Changing a nanobody against Pichia PCC1

The target is PCC1 from Pichia, a subunit of the EKC/KEOPS complex, which helps modify tRNA.

Target sequence: MPFPVSVQVNIPFGSIEQARIARDALRPDPVLKSDQSSLEYSVQDSQLNISVRGVDDRIVRVSVNNVLENLKTIIECFEVFSQSG

Starting nanobody: QVQLVESGGGLVQAGGSLRLSCAASGFTSSPLIMWWYRQAPGKEREWVAAIFVKVDPPWYADSVKGRFTISRDNAKNTVYLQMNSLKPEDTAVYYCNVNVLPYGPGPSSYWGQGTQVTVSA

Structure prediction before any mutation:
């Protein structure tokens, strides 16, 4: 069992378009693959679903923290965009 | 480390055009989104346009929609702002900003020094 520890993060957005932008903006480059963890992004309706898997709790905790900081940045961008109208 | 250098500002008559450039270098983290902001004398800095490095389309403040166009050249790590139909109220210092995806210690946002745009009546 290569990645026995997992966490699921599910984030609702105001639209499917916002969720797709977040997915595509957050995906790592294809060459940045780790043999200690994996990140999988998907969109269903207006929800971004992120599967974080890793070899142990510490690796997964670091990955989740990074994901949450990146999500915060994306959400703040969308908040800025909505204030202009 | 990360450096953003704006250029292309100047003096132009109302109705004219200018093209701003922002050259970025020194990234150790993945750039996420690049912005143009502006600050007029006595006013707060405000966003003007934004573009995600990996995703289209760009975003614009209502005050510049239809007149300004943001674009990017990822090979050069450069973002542009084409400013058409300029008005005196567009007079400001224009700043480039980038948000990066954090992978370690250090700031997640970087600013350039700014370039002055002056639009005469």
């Amino acid at each position: 069992m290569p990645f026995p520890v997992s966490v699921q993060v599910n984030i609702p957005f105001g639209s499917i378009e916002q969720a797709r932008i977040a997915r595509d903006a957050l995906r790592p480059d294809p060459v940045l693959k780790s043999d200690q963890s994996s990140l999988e992004y998907s969109v269903q309706d207006s929800q971004l679903n992120i599967s974080v898997r890793g070899v142990d709790d510490r690796i997964v905790r670091v990955s989740v923290n990074n994901v949450l900081e990146n999500l915060k940045t994306i959400i703040e961008c969308f908040e800025v965009f909505s204030q202009s109208g | 480390q990360v450096q953003l250098v704006e250029s292309g500002g100047g003096l132009v008559q109302a109705g004219g055009s200018l093209r701003l450039s922002c050259a970025a270098s020194g990234f150790t983290s993945s750039p996420l989104i690049m912005w143009w902001y502006r600050q007029a004398p006595g006013k707060e800095r405000e966003w003007v346009a934004a573009i995600f490095v990996k995703v289209d389309p760009p975003w614009y403040a209502d005050s510049v929609k239809g007149r300004f166009t943001i674009s990017r050249d990822n090979a050069k790590n450069t973002v542009y702002l084409q400013m058409n139909s300029l008005k005196p109220e567009d007079t400001a210092v224009y700043y480039c900003n980038v948000n990066v995806l954090p992978y370690g210690p250090g700031p997640s946002s970087y600013w350039g020094q700014g370039t002055q745009v002056t639009v005469s009546a």

The site spans two helical stretches of the target, one bearing I21, D24, A25 and L26, the other running from N65 to F81, along with nearby loop residues. Numbering is sequential along each chain and follows no antibody scheme. Nothing here is measured in a lab: every structure and outcome is computed. Each mutant is built on and compared with the baseline, the best design so far, which stays in place unless a replacement is noted.

The first mutant changes L to R at position 32 in CDR1 and F to N at position 52 in CDR2. Predicted binding deteriorates sharply, and no reliable pose emerges. In the baseline, L32 rests on target A25, T73 and I74, and F52 on target I21, A25 and F81. Charged or polar groups probably suit this greasy surface poorly, though either change could be responsible.

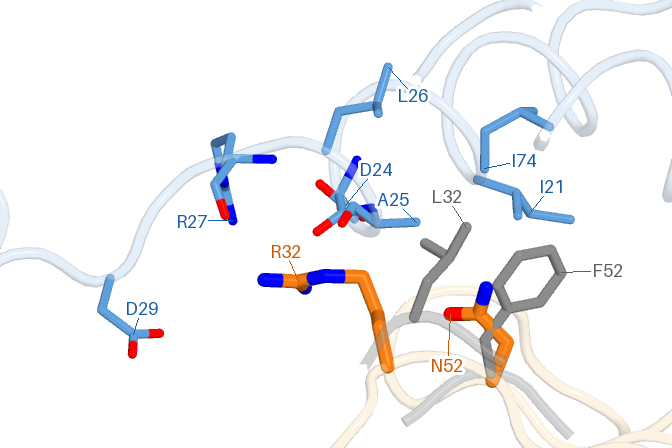
L to R at 32 and F to N at 52, overlaid on the baseline pose near target I21, A25 and I74, with old side chains gray, new ones orange and target residues blue. Here and below, any dashes link polar atoms that lie close in one sampled model; some don't hold up in repeat predictions, and the text doesn't count them.

With K to Y at position 54 and V to N at position 55, both in CDR2, the binder is predicted to fall far short of the baseline. The model cannot place it with confidence. Baseline K54 touches target A25, while V55 covers target I21, D24 and A25. Losing valine's nonpolar contact may matter, as may the added ring.

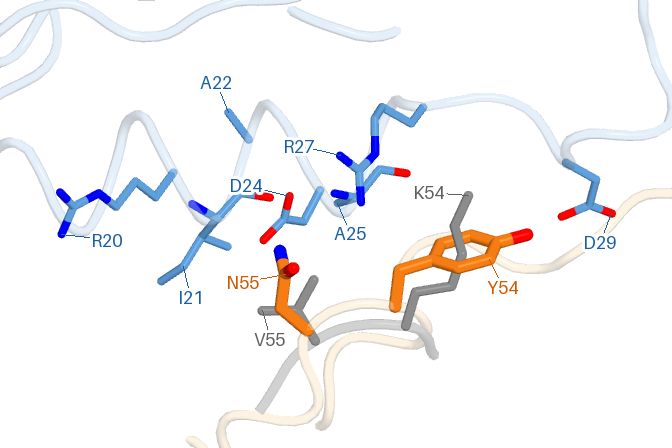
K to Y at 54 and V to N at 55, overlaid on the baseline pose near target I21, D24 and A25.

The mutant with L to Y at position 32 and P to V at position 102 in CDR3 is expected to bind about as strongly as the baseline. Y32 keeps leucine's partners. Where proline only grazes the target, V102 meets E69 and forms a backbone hydrogen bond with N70. Binder L101 also reaches target L26, and binder Y103 makes a backbone hydrogen bond with target N66. The added contacts bring no net gain.

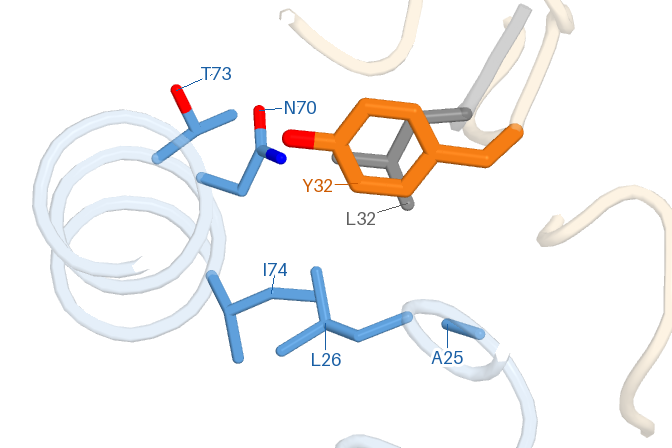
L to Y at 32, beside target A25, T73 and I74.

Changing only P to Y at position 102 gives better predicted binding. Tyrosine lies against target N66 and E69 and makes the backbone hydrogen bond with N70. Its broad ring plausibly covers this polar stretch of helix better than proline can. This mutant becomes the baseline.

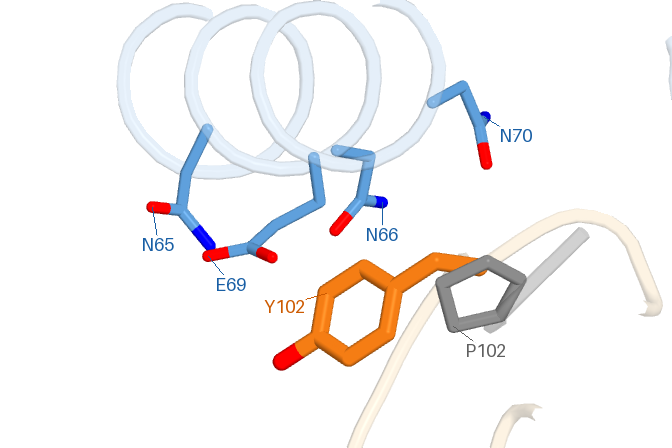
P to Y at 102, beside target N66, E69 and N70.

V to P at position 55 and Y to R at position 102 together weaken predicted binding. P55 keeps target I21 but lets go of D24 and A25, and binder K54 loses a hydrogen bond to the backbone of target R27. R102 forms a salt bridge with target E69 but leaves N66. Neither that charge pair nor new contacts from binder F52 and L101 appear to cover the losses.

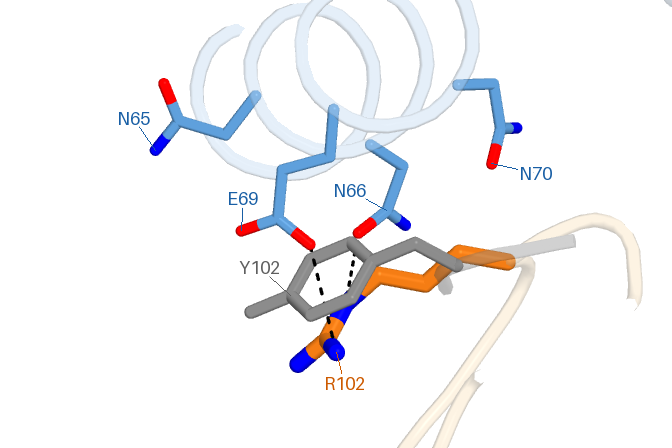
Y to R at 102, beside target N66, E69 and N70.

Carrying L to G at position 101 in CDR3, the binder underperforms the baseline in the prediction. Leucine leans on target N70, which glycine scarcely reaches, although binder F52 gains target I74. Removing the side chain probably costs packing and may loosen the loop.

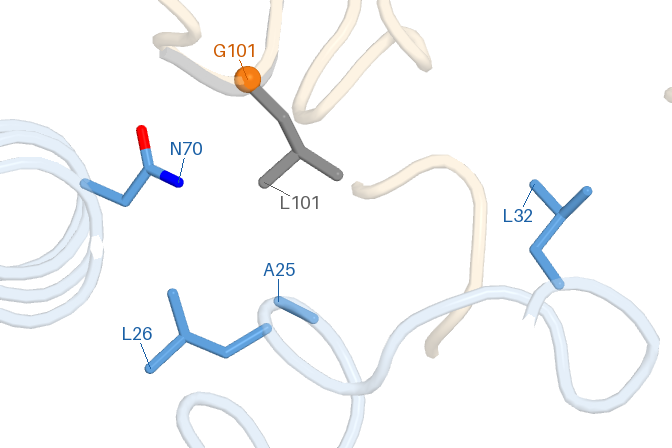
L to G at 101, near target L26 and N70.

The mutant with V to T at position 100 and Y to S at position 103, both in CDR3, is expected to bind more strongly. The old residues only brush target N70 and N66 respectively, the new ones make no lasting contact, and binder L32 loses target I74. The contacts do not explain the gain; small polar residues may simply suit these loop positions. Both changes enter the baseline.

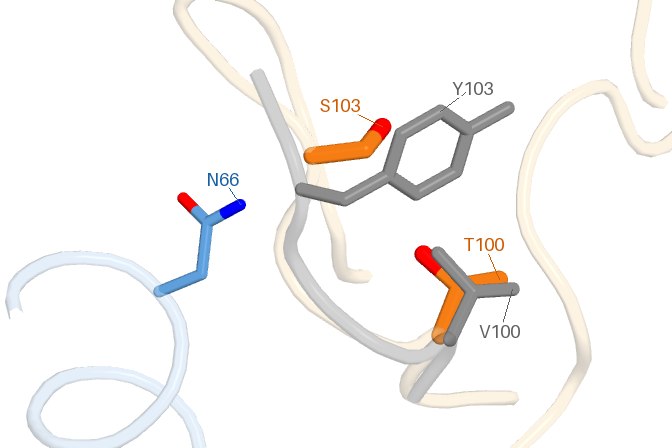
V to T at 100 and Y to S at 103, with target N66.

With L to Y at position 32 and Y to N at position 102, predicted binding is far worse. Y32 trades target A25 for I74, and binder L101 gains target L26. N102 keeps the backbone hydrogen bond with target N70 but no longer covers N66 and E69. Since Y32 was tolerated in an earlier pairing, the lost ring at 102 is the likelier cause.

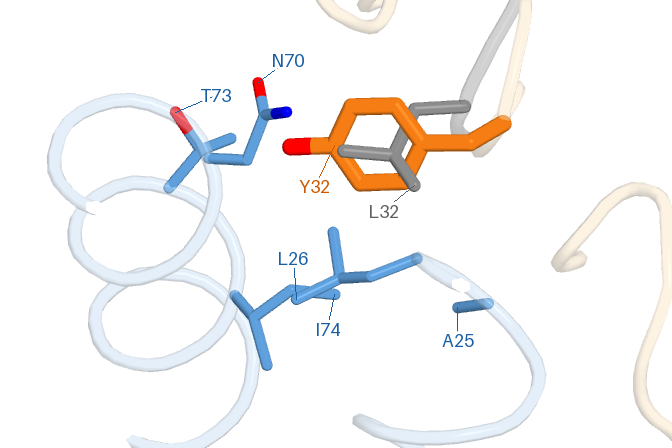
L to Y at 32, beside target A25, T73 and I74.

Y to P at position 102 and P to R at position 107 in CDR3 make predicted binding deteriorate steeply. Proline gives up tyrosine's contacts for a backbone hydrogen bond with target N66, while binder L32 regains target I74 and F52 slips off target A25. Position 107 stays clear of the target either way. The result fits the earlier preference for tyrosine over proline, though R107 may contribute.

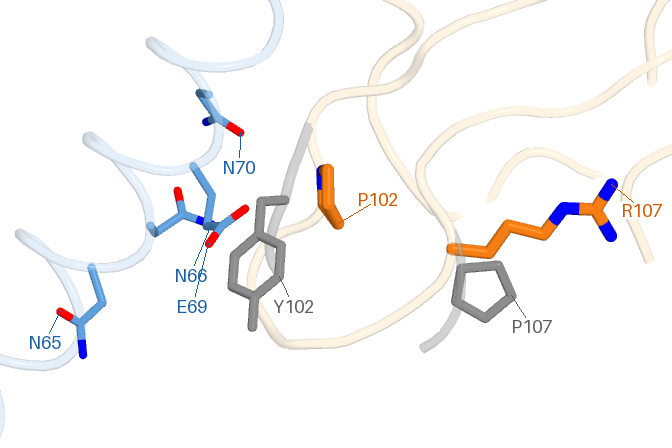
Y to P at 102 and P to R at 107, with target N66, E69 and N70.

A binder carrying just L to F at position 32 is modelled as weaker than the baseline. The ring keeps target A25 and T73 and adds L26, N70 and I74. However, binder I33 loses target C77, N99 loses T73 and L101 loses N70. The larger side chain seems to gain its contacts at its neighbours' expense.

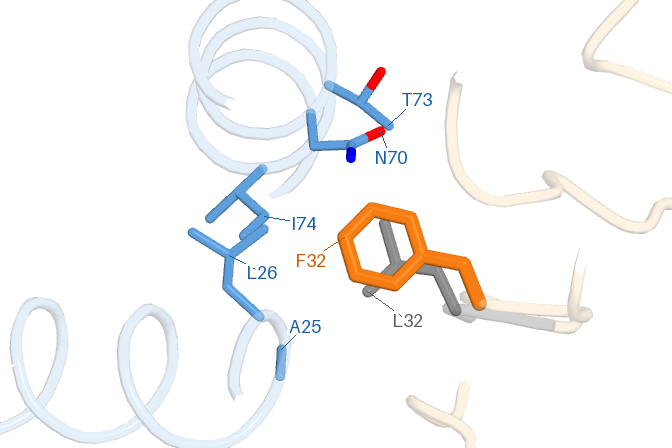
L to F at 32, among target A25, L26, N70, T73 and I74.

The mutant with L to A at position 101 and G to T at position 104 in CDR3 is expected to bind less strongly. Alanine hardly reaches target N70, and neither residue at 104 holds a target contact. This echoes the glycine result at 101, although T104 is not tested alone.

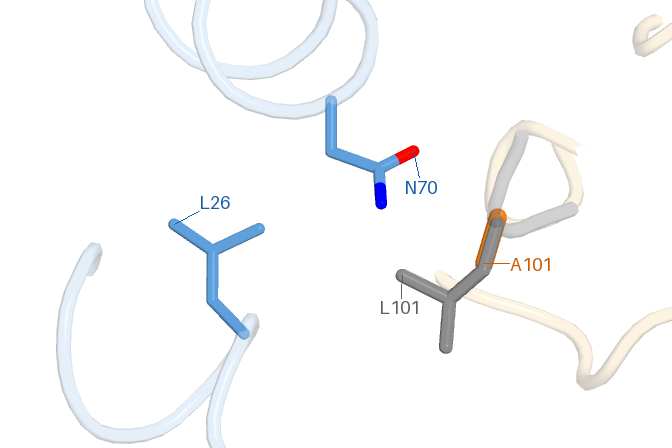
L to A at 101, near target L26 and N70.

With L to F at position 101 and Y to R at position 102, the binder is predicted to bind worse. F101 shifts from target N70 to L26, and R102 keeps target E69 and N70 but loses N66. Binder L32 gains target I74 and framework D62 touches target S84, apparently without compensating.

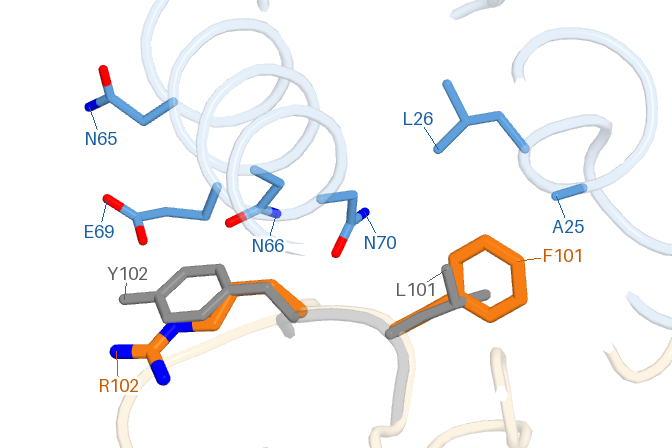
L to F at 101 and Y to R at 102, near target L26, N66, E69 and N70.

F to G at position 52 and Y to V at position 102 lower predicted binding drastically, leaving no trustworthy pose. Glycine removes the ring that rests on target I21 and A25, and valine replaces the one covering target N66 and E69. Thinning both patches at once is probably too much.

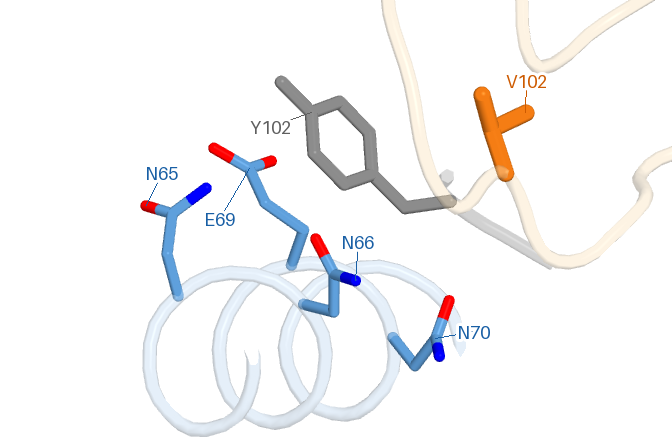
Y to V at 102, overlaid on the baseline pose near target N66, E69 and N70.

Carrying F to I at position 52 and G to Y at position 104, the binder outperforms the baseline in the prediction. I52 sits against target C77 instead of I21 and A25, while Y104 has no persistent contact. Binder L32 gains target L26 and I74, and L101 leaves target N70. A smaller, still hydrophobic residue at 52 may let the surfaces settle together, but Y104 could also help indirectly. Both changes join the baseline.

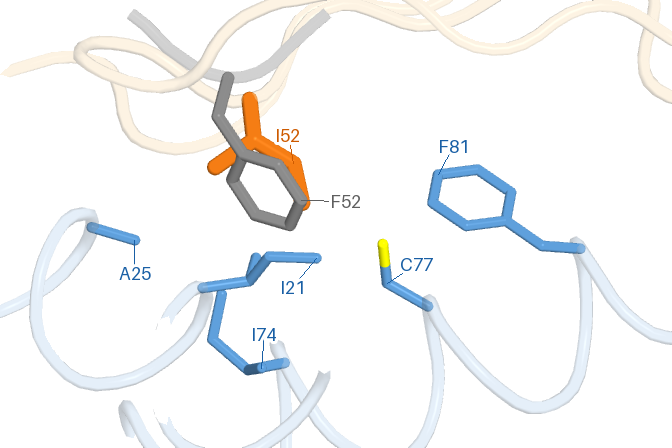
F to I at 52, near target I21, A25 and C77.

The mutant with N to G at position 99 in CDR3 and Y to M at position 102 is expected to bind far less strongly. Its pose is too uncertain to read. It gives up the asparagine that touches target T73 and the ring over target N66 and E69, and their effects cannot be separated.

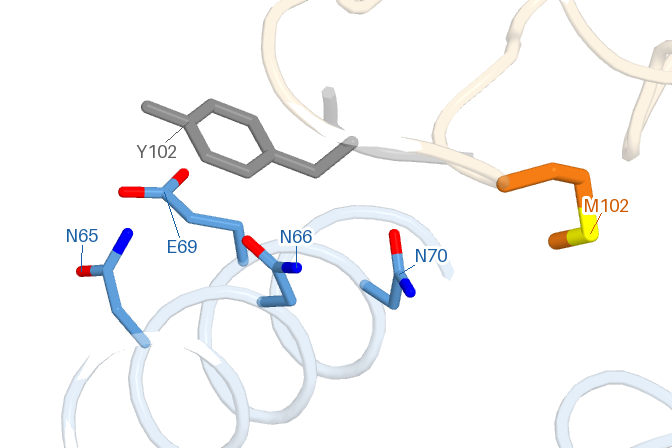
Y to M at 102, overlaid on the baseline pose near target N66, E69 and N70.

Y to E at position 102, on its own, makes predicted binding worse. Glutamate keeps the same target partners, N66 and E69, and the backbone hydrogen bond with N70. The difference is presumably chemical: a negative charge now sits beside acidic E69 in place of a neutral ring.

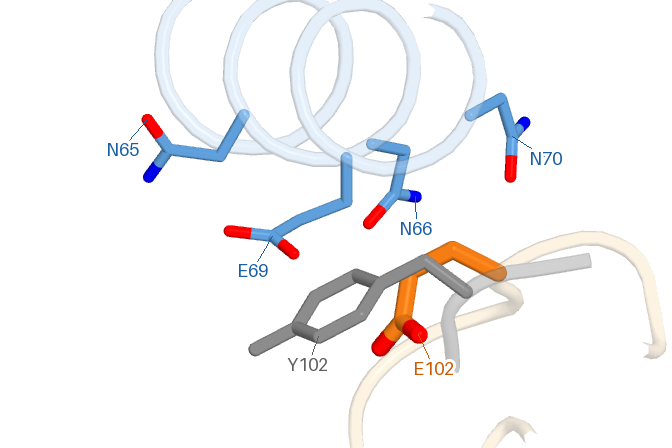
Y to E at 102, beside target N66, E69 and N70.

With I to H at position 33 in CDR1 and Y to N at position 102, predicted binding collapses and the model finds no dependable pose. Histidine replaces a nonpolar contact with target C77, and asparagine again removes the ring at 102. Either could be to blame.

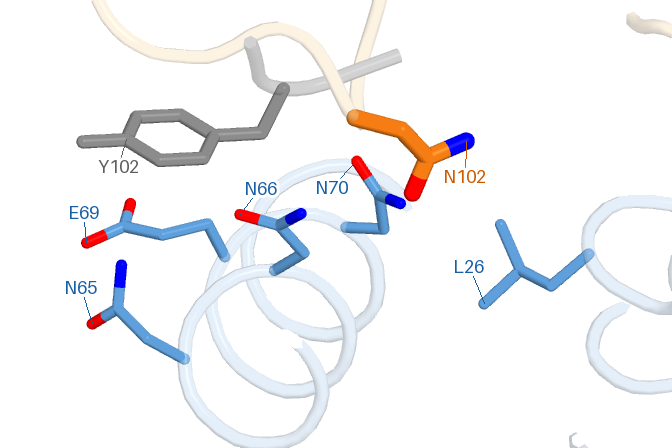
Y to N at 102, overlaid on the baseline pose near target N66, E69 and N70.

The best design overall carries F to I at 52, V to T at 100, P to Y at 102, Y to S at 103 and G to Y at 104. It is predicted to bind far better than the start, with a confidently modelled interface.

Final nanobody: QVQLVESGGGLVQAGGSLRLSCAASGFTSSPLIMWWYRQAPGKEREWVAAIIVKVDPPWYADSVKGRFTISRDNAKNTVYLQMNSLKPEDTAVYYCNVNTLYSYPGPSSYWGQGTQVTVSA

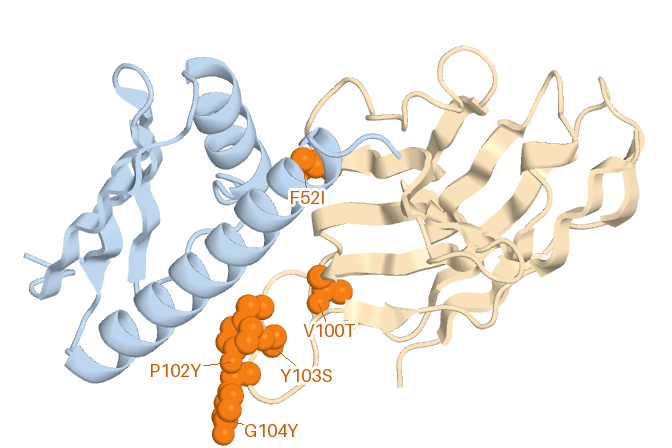
The final complex, with the target pale blue, the binder pale orange and side chains that differ from the start as orange spheres.

For this target, the predictions favor a largely hydrophobic binder face. L32 covers target A25, L26, T73 and I74; I33 and I52 meet target C77; and V55 lies on target I21, D24 and A25. Binder W35, W47, A50 and W59, never varied, surround target F81. At the edges, K54 hydrogen bonds to the target R27 backbone and N99 touches target T73. The clearest preference is for tyrosine at 102, over target N66 and E69. Leucine is favored at 101, even though its contact with target N70 does not persist. T100, S103 and Y104 are supported only in combination and make no steady contact.

The predictions argue against phenylalanine at 32, glycine at 101 and glutamate at 102. Less directly, they also discourage other replacements of Y102 and polar or charged residues at 32, 33, 52 and 55. Extra contacts, even a salt bridge, do not by themselves mean stronger predicted binding.